The target was the HPF/RaiA family ribosome-associated protein from Ottowia beijingensis.

Target sequence: MQVFIQTDLHIALTEKQRERFEQDLAKAVGHFDARLTRIEAHLSDVNSARGGDNDKRCLLEARPSGRQPLAVDHQAPTLELAIAGASSKLVSAMESTFGRLASARGADGGLPPVD

Starting binder sequence: SRRARLERENRRADAAYERARRIYKRYRRLVYASRPPSERLKRAFKRSFERFVEAVRRWRAVEEALQQ

A model of the two together, with the target as the first chain:
Amino acid sequence: MQVFIQTDLHIALTEKQRERFEQDLAKAVGHFDARLTRIEAHLSDVNSARGGDNDKRCLLEARPSGRQPLAVDHQAPTLELAIAGASSKLVSAMESTFGRLASARGADGGLPPVD
Amino acid sequence: SRRARLERENRRADAAYERARRIYKRYRRLVYASRPPSERLKRAFKRSFERFVEAVRRWRAVEEALQQ
């Protein structure tokens, strides 16, 4: 599985930030690694007309083999929080999509369905 | 039927997502190829990403409705 991070014009990542975020993303979806070809993260700074806070946004795309892509987004005060929130949403979406298949295989000791 | 309608809506939402993604990626290439990009082009790029986010949110809503 490949991980890609893209930023908008207002966000600059250090090499250490990019590596950490890539590792965080890969770890967050590691349970589904065999079913994904790639993850793309799109980081942006959302204009705030009020509140004074800069909102960061992370849009995550996941490309499962042989299925429609999954995509989610999350806004938060920092890039770290936006990535963590989007990762949590993506995992939940993947669990909904793949959870029944994983349960059918008994991957974590759950009861397999009777055929 | 409700299911048939939601499945059609899901195909439309998937198509809208792919179209918005393609437009965003095109503007991204234009912005990063420009030296420098105009303010109008920068705004178009930002707007294309906002439309991409909206397509994602709409598609998530249809998928959640299909799971009920």
């Amino acid at each position: 599985m490949q991980v890609f991070i893209q930023t908008d014009l207002h966000i600059a990542l250090t090499e250490k930030q990019r590596e950490r975020f890539e590792q965080d993303l890969a770890k967050a979806v590691g349970h589904f690694d065999a079913r994904l070809t790639r993850i793309e993260a799109h980081l942006s700074d959302v204009n705030s007309a009020r509140g004074g806070d800069n909102d960061k946004r992370c849009l995550l795309e996941a490309r499962p083999s042989g299925r429609q892509p999954l995509a989610v987004d999350h806004q938060a005060p920092t890039l770290e929080l936006a990535i963590a929130g989007a990762s949590s949403k993506l995992v939940s979406a993947m669990e909904s999509t793949f959870g029944r298949l994983a349960s059918a295989r008994g991957a974590d000791g759950g009861l397999p369905p009777v055929d | 039927s409700r299911r048939a309608r939601l499945e059609r809506e899901n195909r439309r939402a998937d198509a809208a997502y792919e179209r918005a993604r393609r437009i965003y990626k095109r503007y991204r290439r234009l912005v990063y190829a420009s030296r420098p990009p105009s303010e109008r082009l920068k705004r178009a790029f930002k707007r294309s990403f906002e439309r991409f986010v909206e397509a994602v949110r709409r598609w998530r809503a249809v998928e959640e409705a299909l799971q009920q």

No experimental measurements were used; all structures and binding effects are computational predictions.

## Variant 1: Y24D

When Y24D was introduced into the binder, predicted binding weakened sharply. Tyr24, in the first helix, had hydrogen-bonded to and packed against His42 on a target strand. The variant could not be placed reliably, perhaps because aspartate is too short to replace the ring.

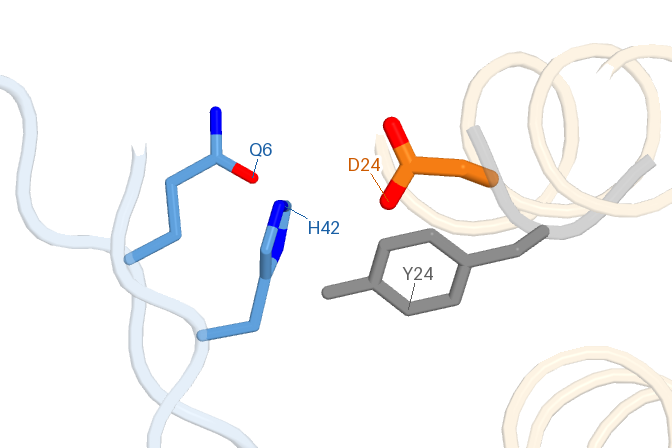
Y24D laid onto the earlier design's pose near target Gln6 and His42, with the old side chain gray, the new one orange and target residues blue. Throughout, dashed lines are the polar contacts of just the one model drawn; a bond that most other predictions lack is treated as absent in the text.

## Variant 2: R57E

The next variant carried R57E, which greatly worsened predicted binding. Binder Arg57, in the second helix, had formed a salt bridge with target Asp73 and a hydrogen bond to Gln75, despite lying near the target's own Arg57. No dependable binding mode remained, and losing the salt bridge was a likely cause.

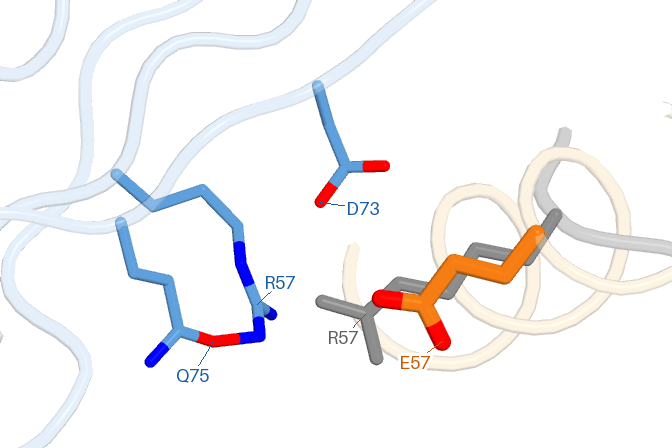
R57E with target Arg57, Asp73 and Gln75.

## Variant 3: R21Y

Introducing R21Y lowered predicted binding substantially. Arg21, in the first helix, had formed salt bridges with target Glu40 and Glu61, while tyrosine left the complex poorly defined. Pairing with these acids apparently outweighed any repulsion from nearby target Arg38 and Arg63.

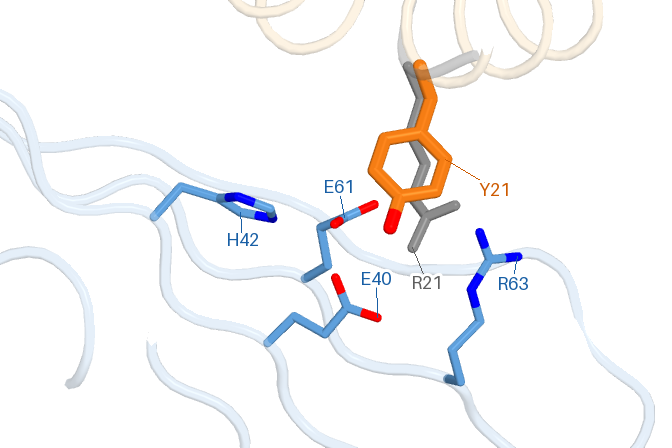
R21Y laid onto the earlier design's pose, with target Glu40, His42, Glu61 and Arg63.

## Variant 4: R57Y

With R57Y in the binder, predicted binding fell steeply. Tyrosine can pack and hydrogen-bond but cannot form arginine's salt bridge to target Asp73, and the binder's placement became uncertain. Together with R57E, this suggested a need for positive charge here.

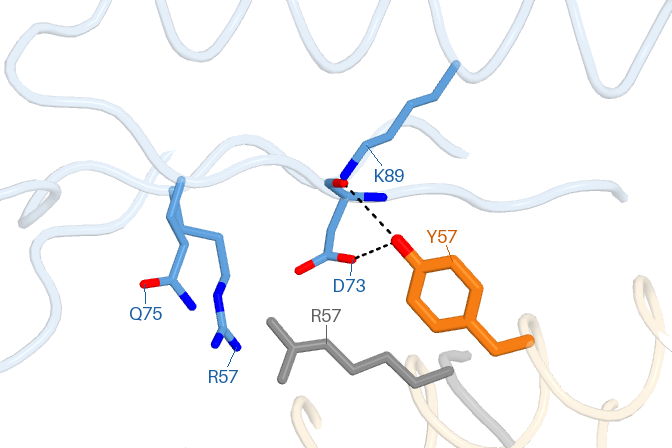
R57Y with target Arg57, Asp73, Gln75 and Lys89.

## Variant 5: K42M

Another substitution, K42M, made predicted binding much worse. Lys42, in the second helix, had packed against Leu9 in a target loop, and the variant had no trustworthy pose. Methionine would ordinarily suit a leucine neighbor, so this contact did not explain the loss.

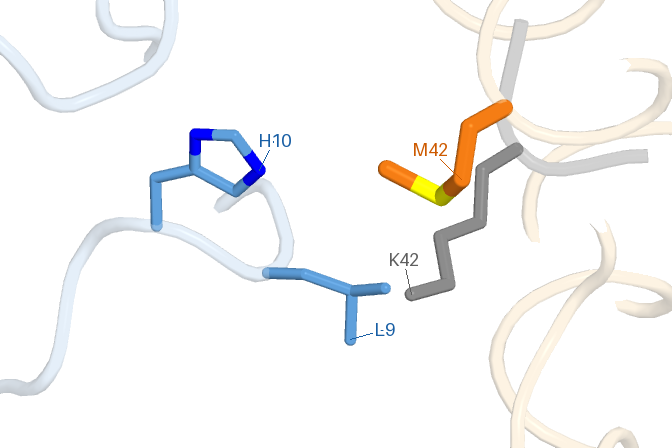
K42M with target Leu9 and His10.

## Variant 6: W59F

Introducing W59F raised predicted binding. Trp59, in the second helix, had packed against Pro69 in a target loop. Phenylalanine reached both Pro69 and Gln68, and binder Arg60 gained contact with Ala93 on a target helix. The smaller ring may have let this end of the binder settle more closely. The variant became the working design.

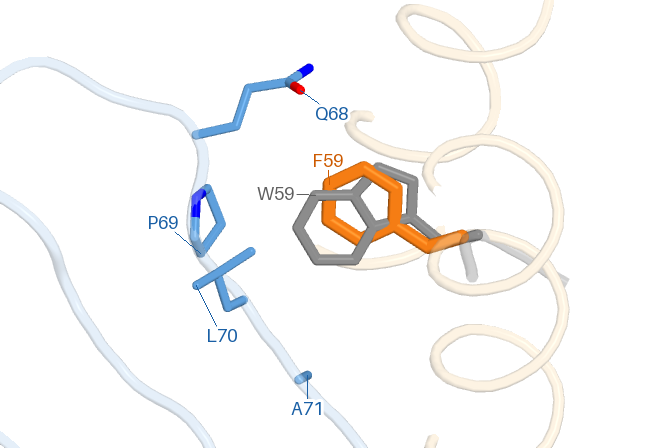
W59F with target Gln68, Pro69, Leu70 and Ala71.

## Variant 7: V53Q

When V53Q was added, predicted binding weakened markedly. Val53, in the second helix, had packed against target Arg57. Glutamine kept that contact and hydrogen-bonded to target Arg57 and Asp73. However, despite some new packing elsewhere, binder Asn10, Phe59 and Arg60 lost contacts with target Gln68, Pro69 and Ala93, respectively. The longer side chain may have shifted the binder.

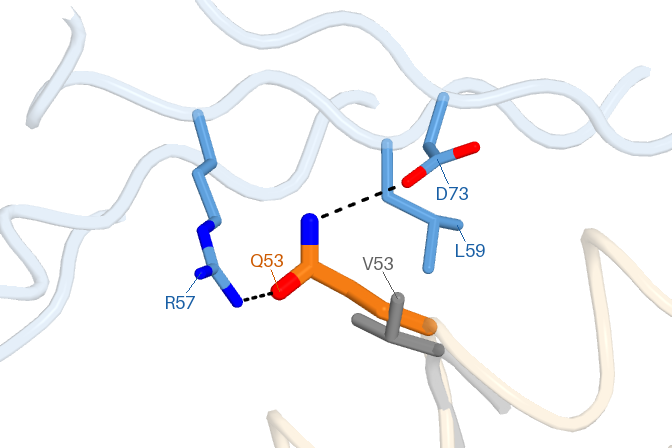
V53Q with target Arg57, Leu59 and Asp73.

## Variant 8: F52I

The next substitution was F52I, which severely reduced predicted binding. Phe52, in the second helix, had rested on the target strands at Leu59 and Glu61. Isoleucine gave no well-supported complex, suggesting that hydrophobicity could not substitute for the shape of the phenyl ring.

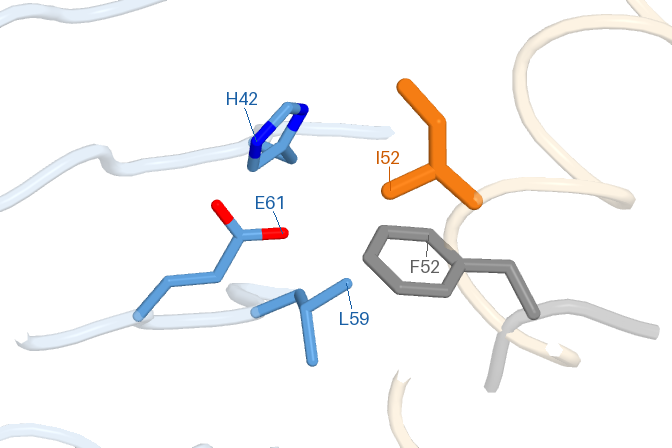
F52I with target His42, Leu59 and Glu61.

## Variant 9: Y32F

Introducing Y32F strengthened predicted binding. Tyr32, in the first helix, had packed on target Leu9 and hydrogen-bonded to the backbone of Thr7. Phenylalanine kept only the packing, so the contacts alone did not explain the gain. Possibly the hydrogen bond had not repaid the cost of removing water from the hydroxyl. The working design now carried Y32F+W59F.

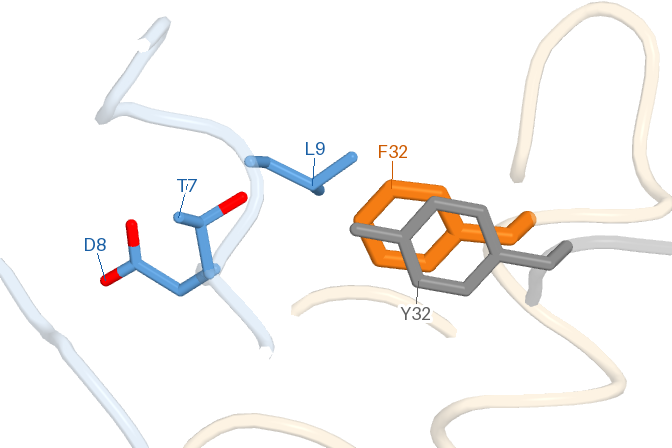
Y32F with target Thr7, Asp8 and Leu9.

## Variant 10: F52Y

With F52Y added, predicted binding dropped sharply. Phe52 had packed against target His42, Leu59 and Glu61, which tyrosine only grazed. Binder Phe32 gained contact with target Asp8, but binder Tyr17, Val53 and Val56 lost packing on target Ala71, Arg57 and Val72, respectively. The site seemed too closely fitted to accept an added hydroxyl.

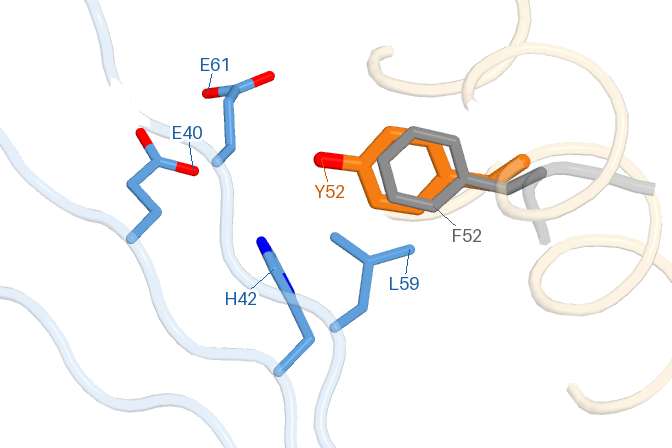
F52Y with target Glu40, His42, Leu59 and Glu61.

## Variant 11: A61S

This variant carried A61S, which left predicted binding essentially unchanged. Neither alanine nor serine at this second-helix position made lasting contact with the target, which probably explained the tolerance. The working design kept Ala61.

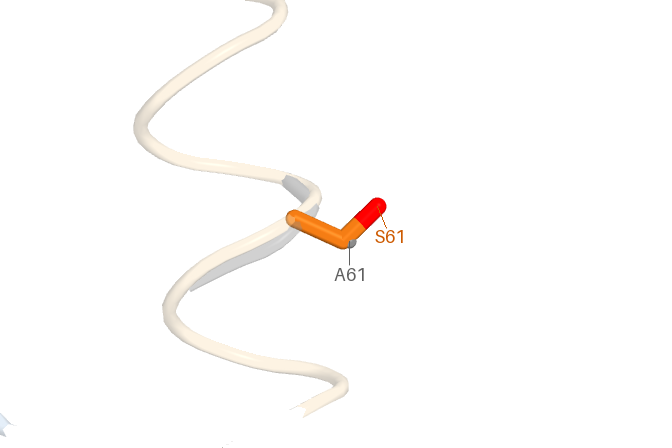
A61S, with no target residue close enough to be drawn.

## Variant 12: R60H

Introducing R60H lowered predicted binding. Arg60, in the second helix, had reached target Ala93, whereas the shorter histidine packed on Val72. Binder Arg57 gained a hydrogen bond to target Gln75, but binder Asp14 lost its packing on target Gln68, and binder Gln67 its hydrogen bond to target Thr97. Arginine's reach may have helped hold the binder against the target helix.

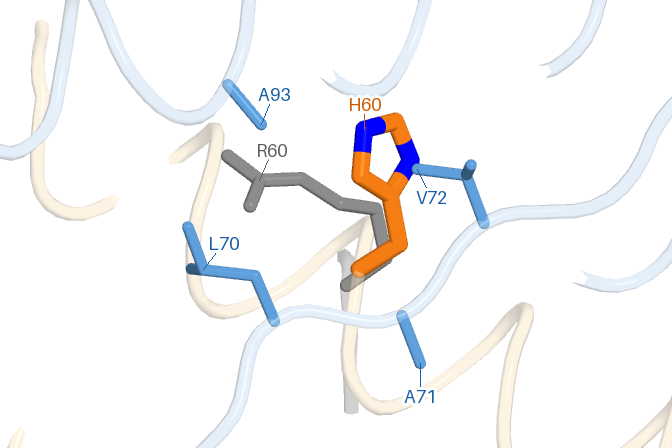
R60H with target Leu70, Ala71, Val72 and Ala93.

## Variant 13: E18K

When E18K was introduced, predicted binding weakened. Glu18, in the first helix, had formed a salt bridge with target Arg63. Lysine found no stable partner, consistent with repulsion between like charges. Binder Arg60 gained packing on target Ala71 and Val72, while binder Phe59 and Gln67 lost contacts with target Pro69 and Thr97, respectively.

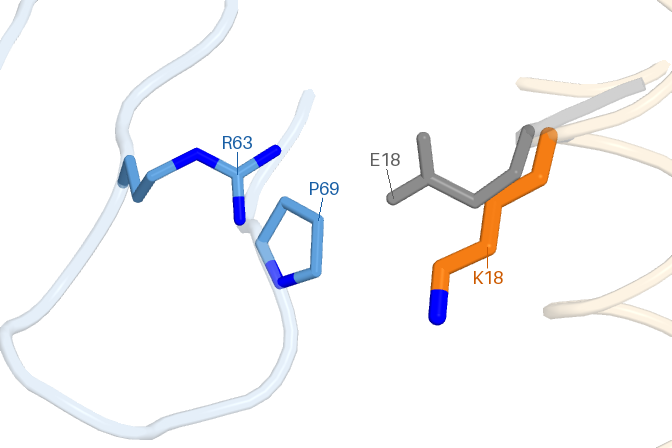
E18K with target Arg63 and Pro69.

## Variant 14: D14S

A further substitution, D14S, had little effect on predicted binding. Asp14, in the first helix, had both hydrogen-bonded to and packed against target Gln68. Serine retained just the hydrogen bond, suggesting that a small polar group sufficed. The substitution was not carried forward.

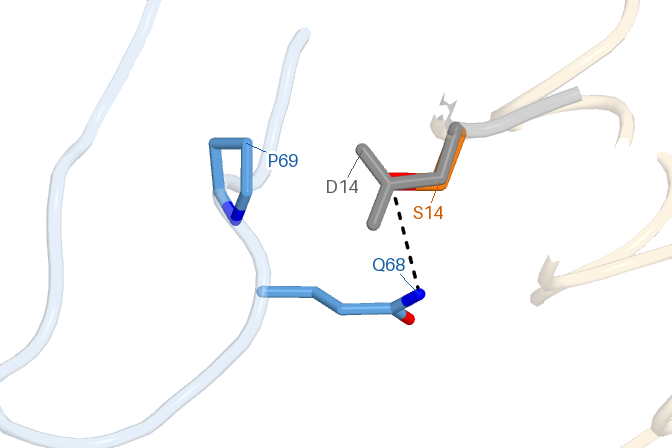
D14S with target Gln68 and Pro69.

## Variant 15: F49Q

Introducing F49Q left predicted binding largely intact. Phe49, in the second helix, had packed against target His42, Ser44, Arg57 and Leu59, whereas glutamine only brushed Asp8, Ser44 and Arg57. New contacts from binder Phe32 to target Asp8 and from binder Arg57 to target Gln75 may have compensated. The working design retained Phe49.

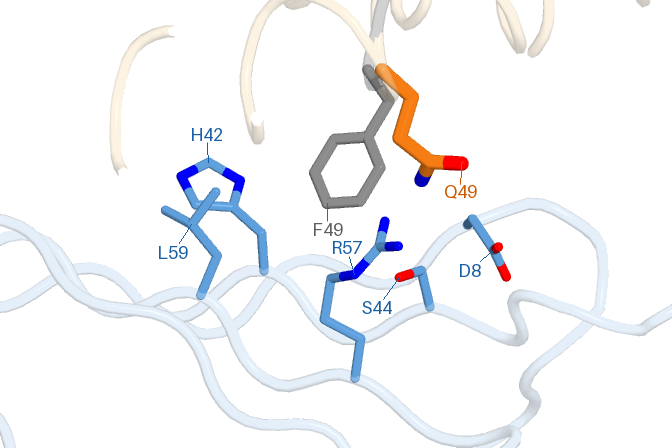
F49Q with target Asp8, His42, Ser44, Arg57 and Leu59.

## Variant 16: K25L

With K25L in place, predicted binding stayed about the same. Lys25, in the first helix, had formed a salt bridge with target Glu40, and leucine made only slight contact with target Gln6 and His42. The bridge may have been dispensable because binder Arg21 also paired with Glu40. Lys25 was kept.

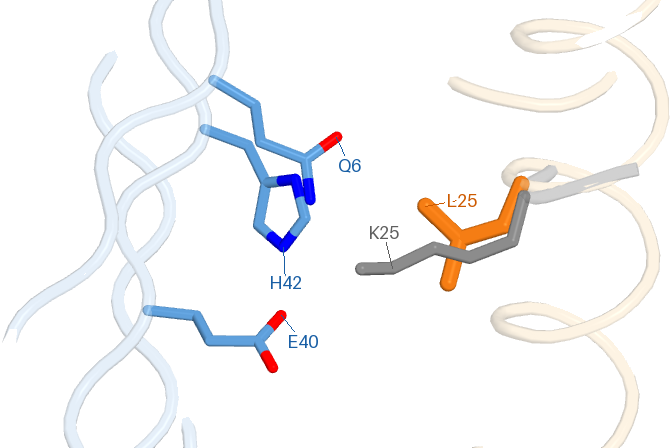
K25L with target Gln6, Glu40 and His42.

## Variant 17: V56I

The next variant carried V56I, which considerably worsened predicted binding. Both side chains at this second-helix position packed on target Leu59, Ala71 and Val72. With isoleucine, however, binder Phe59 lost contact with target Gln68 and Pro69, and binder Asn10 lost its hydrogen bond to Gln68. The extra carbon may have wedged the binder away from that loop.

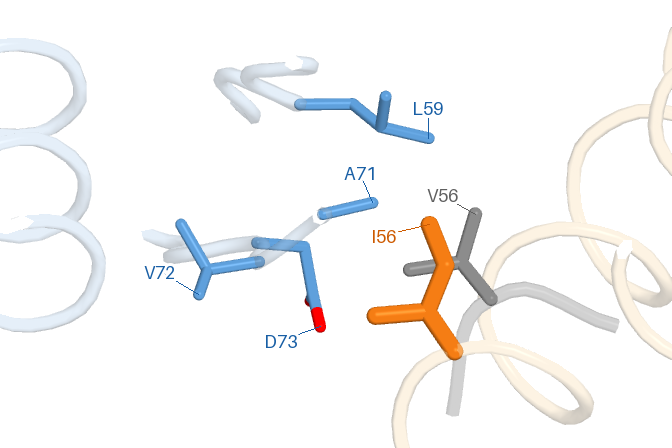
V56I with target Leu59, Ala71, Val72 and Asp73.

## Variant 18: F52M

Introducing F52M greatly lowered predicted binding. Of the target residues contacted by Phe52, methionine kept Leu59 but lost His42 and Glu61. Binder Val53 moved its packing from target Arg57 to Asp73, and binder Asp14 and Gln67 lost hydrogen bonds to target Gln68 and Thr97, respectively. As with isoleucine and tyrosine, the result suggested a site fitted specifically to phenylalanine.

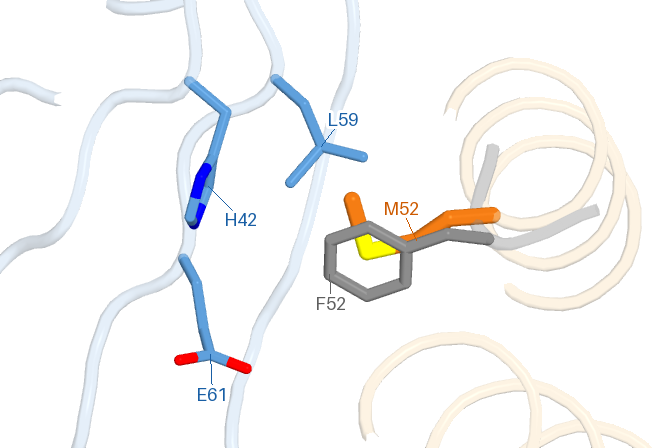
F52M with target His42, Leu59 and Glu61.

## Final design and target preferences

The best design carried Y32F+W59F. It was predicted to bind far better than the starting binder, with a confidently modelled interface.

Final binder sequence: SRRARLERENRRADAAYERARRIYKRYRRLVFASRPPSERLKRAFKRSFERFVEAVRRFRAVEEALQQ

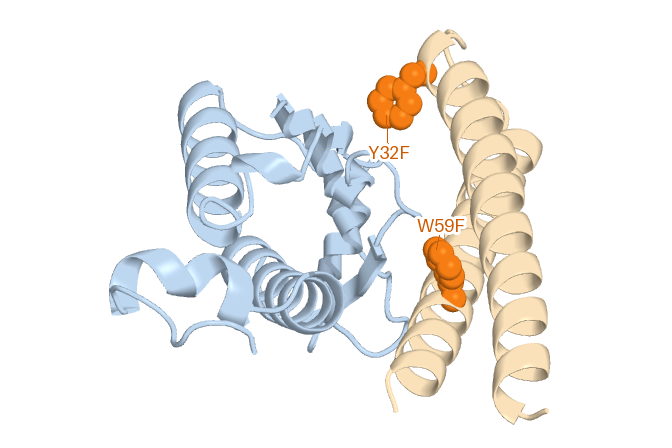
The final complex, with the target pale blue, the binder pale orange and the side chains changed by Y32F+W59F as orange spheres.

The predictions favored close shape matching across the target's strands: binder Phe52 on His42, Leu59 and Glu61, binder Tyr24 on His42, and compact valines at binder positions 53 and 56. At the flanking loops, they favored phenylalanine at binder position 32, against Leu9, and at position 59, against Gln68 and Pro69.

They also favored complementary charges, with binder Arg21 facing target Glu40 and Glu61, binder Arg57 facing target Asp73, and binder Glu18 facing target Arg63. The long side chains of binder Arg60, by target Ala93, and binder Lys42, by target Leu9, were worth retaining. Binder positions 14, 25, 49 and 61 each tolerated the one replacement tried.

The changes to avoid, according to the predictions, were removing or reversing those key charges, giving up the Tyr24 ring, altering Phe52, and enlarging either valine, even when the larger residue offered new hydrogen bonds.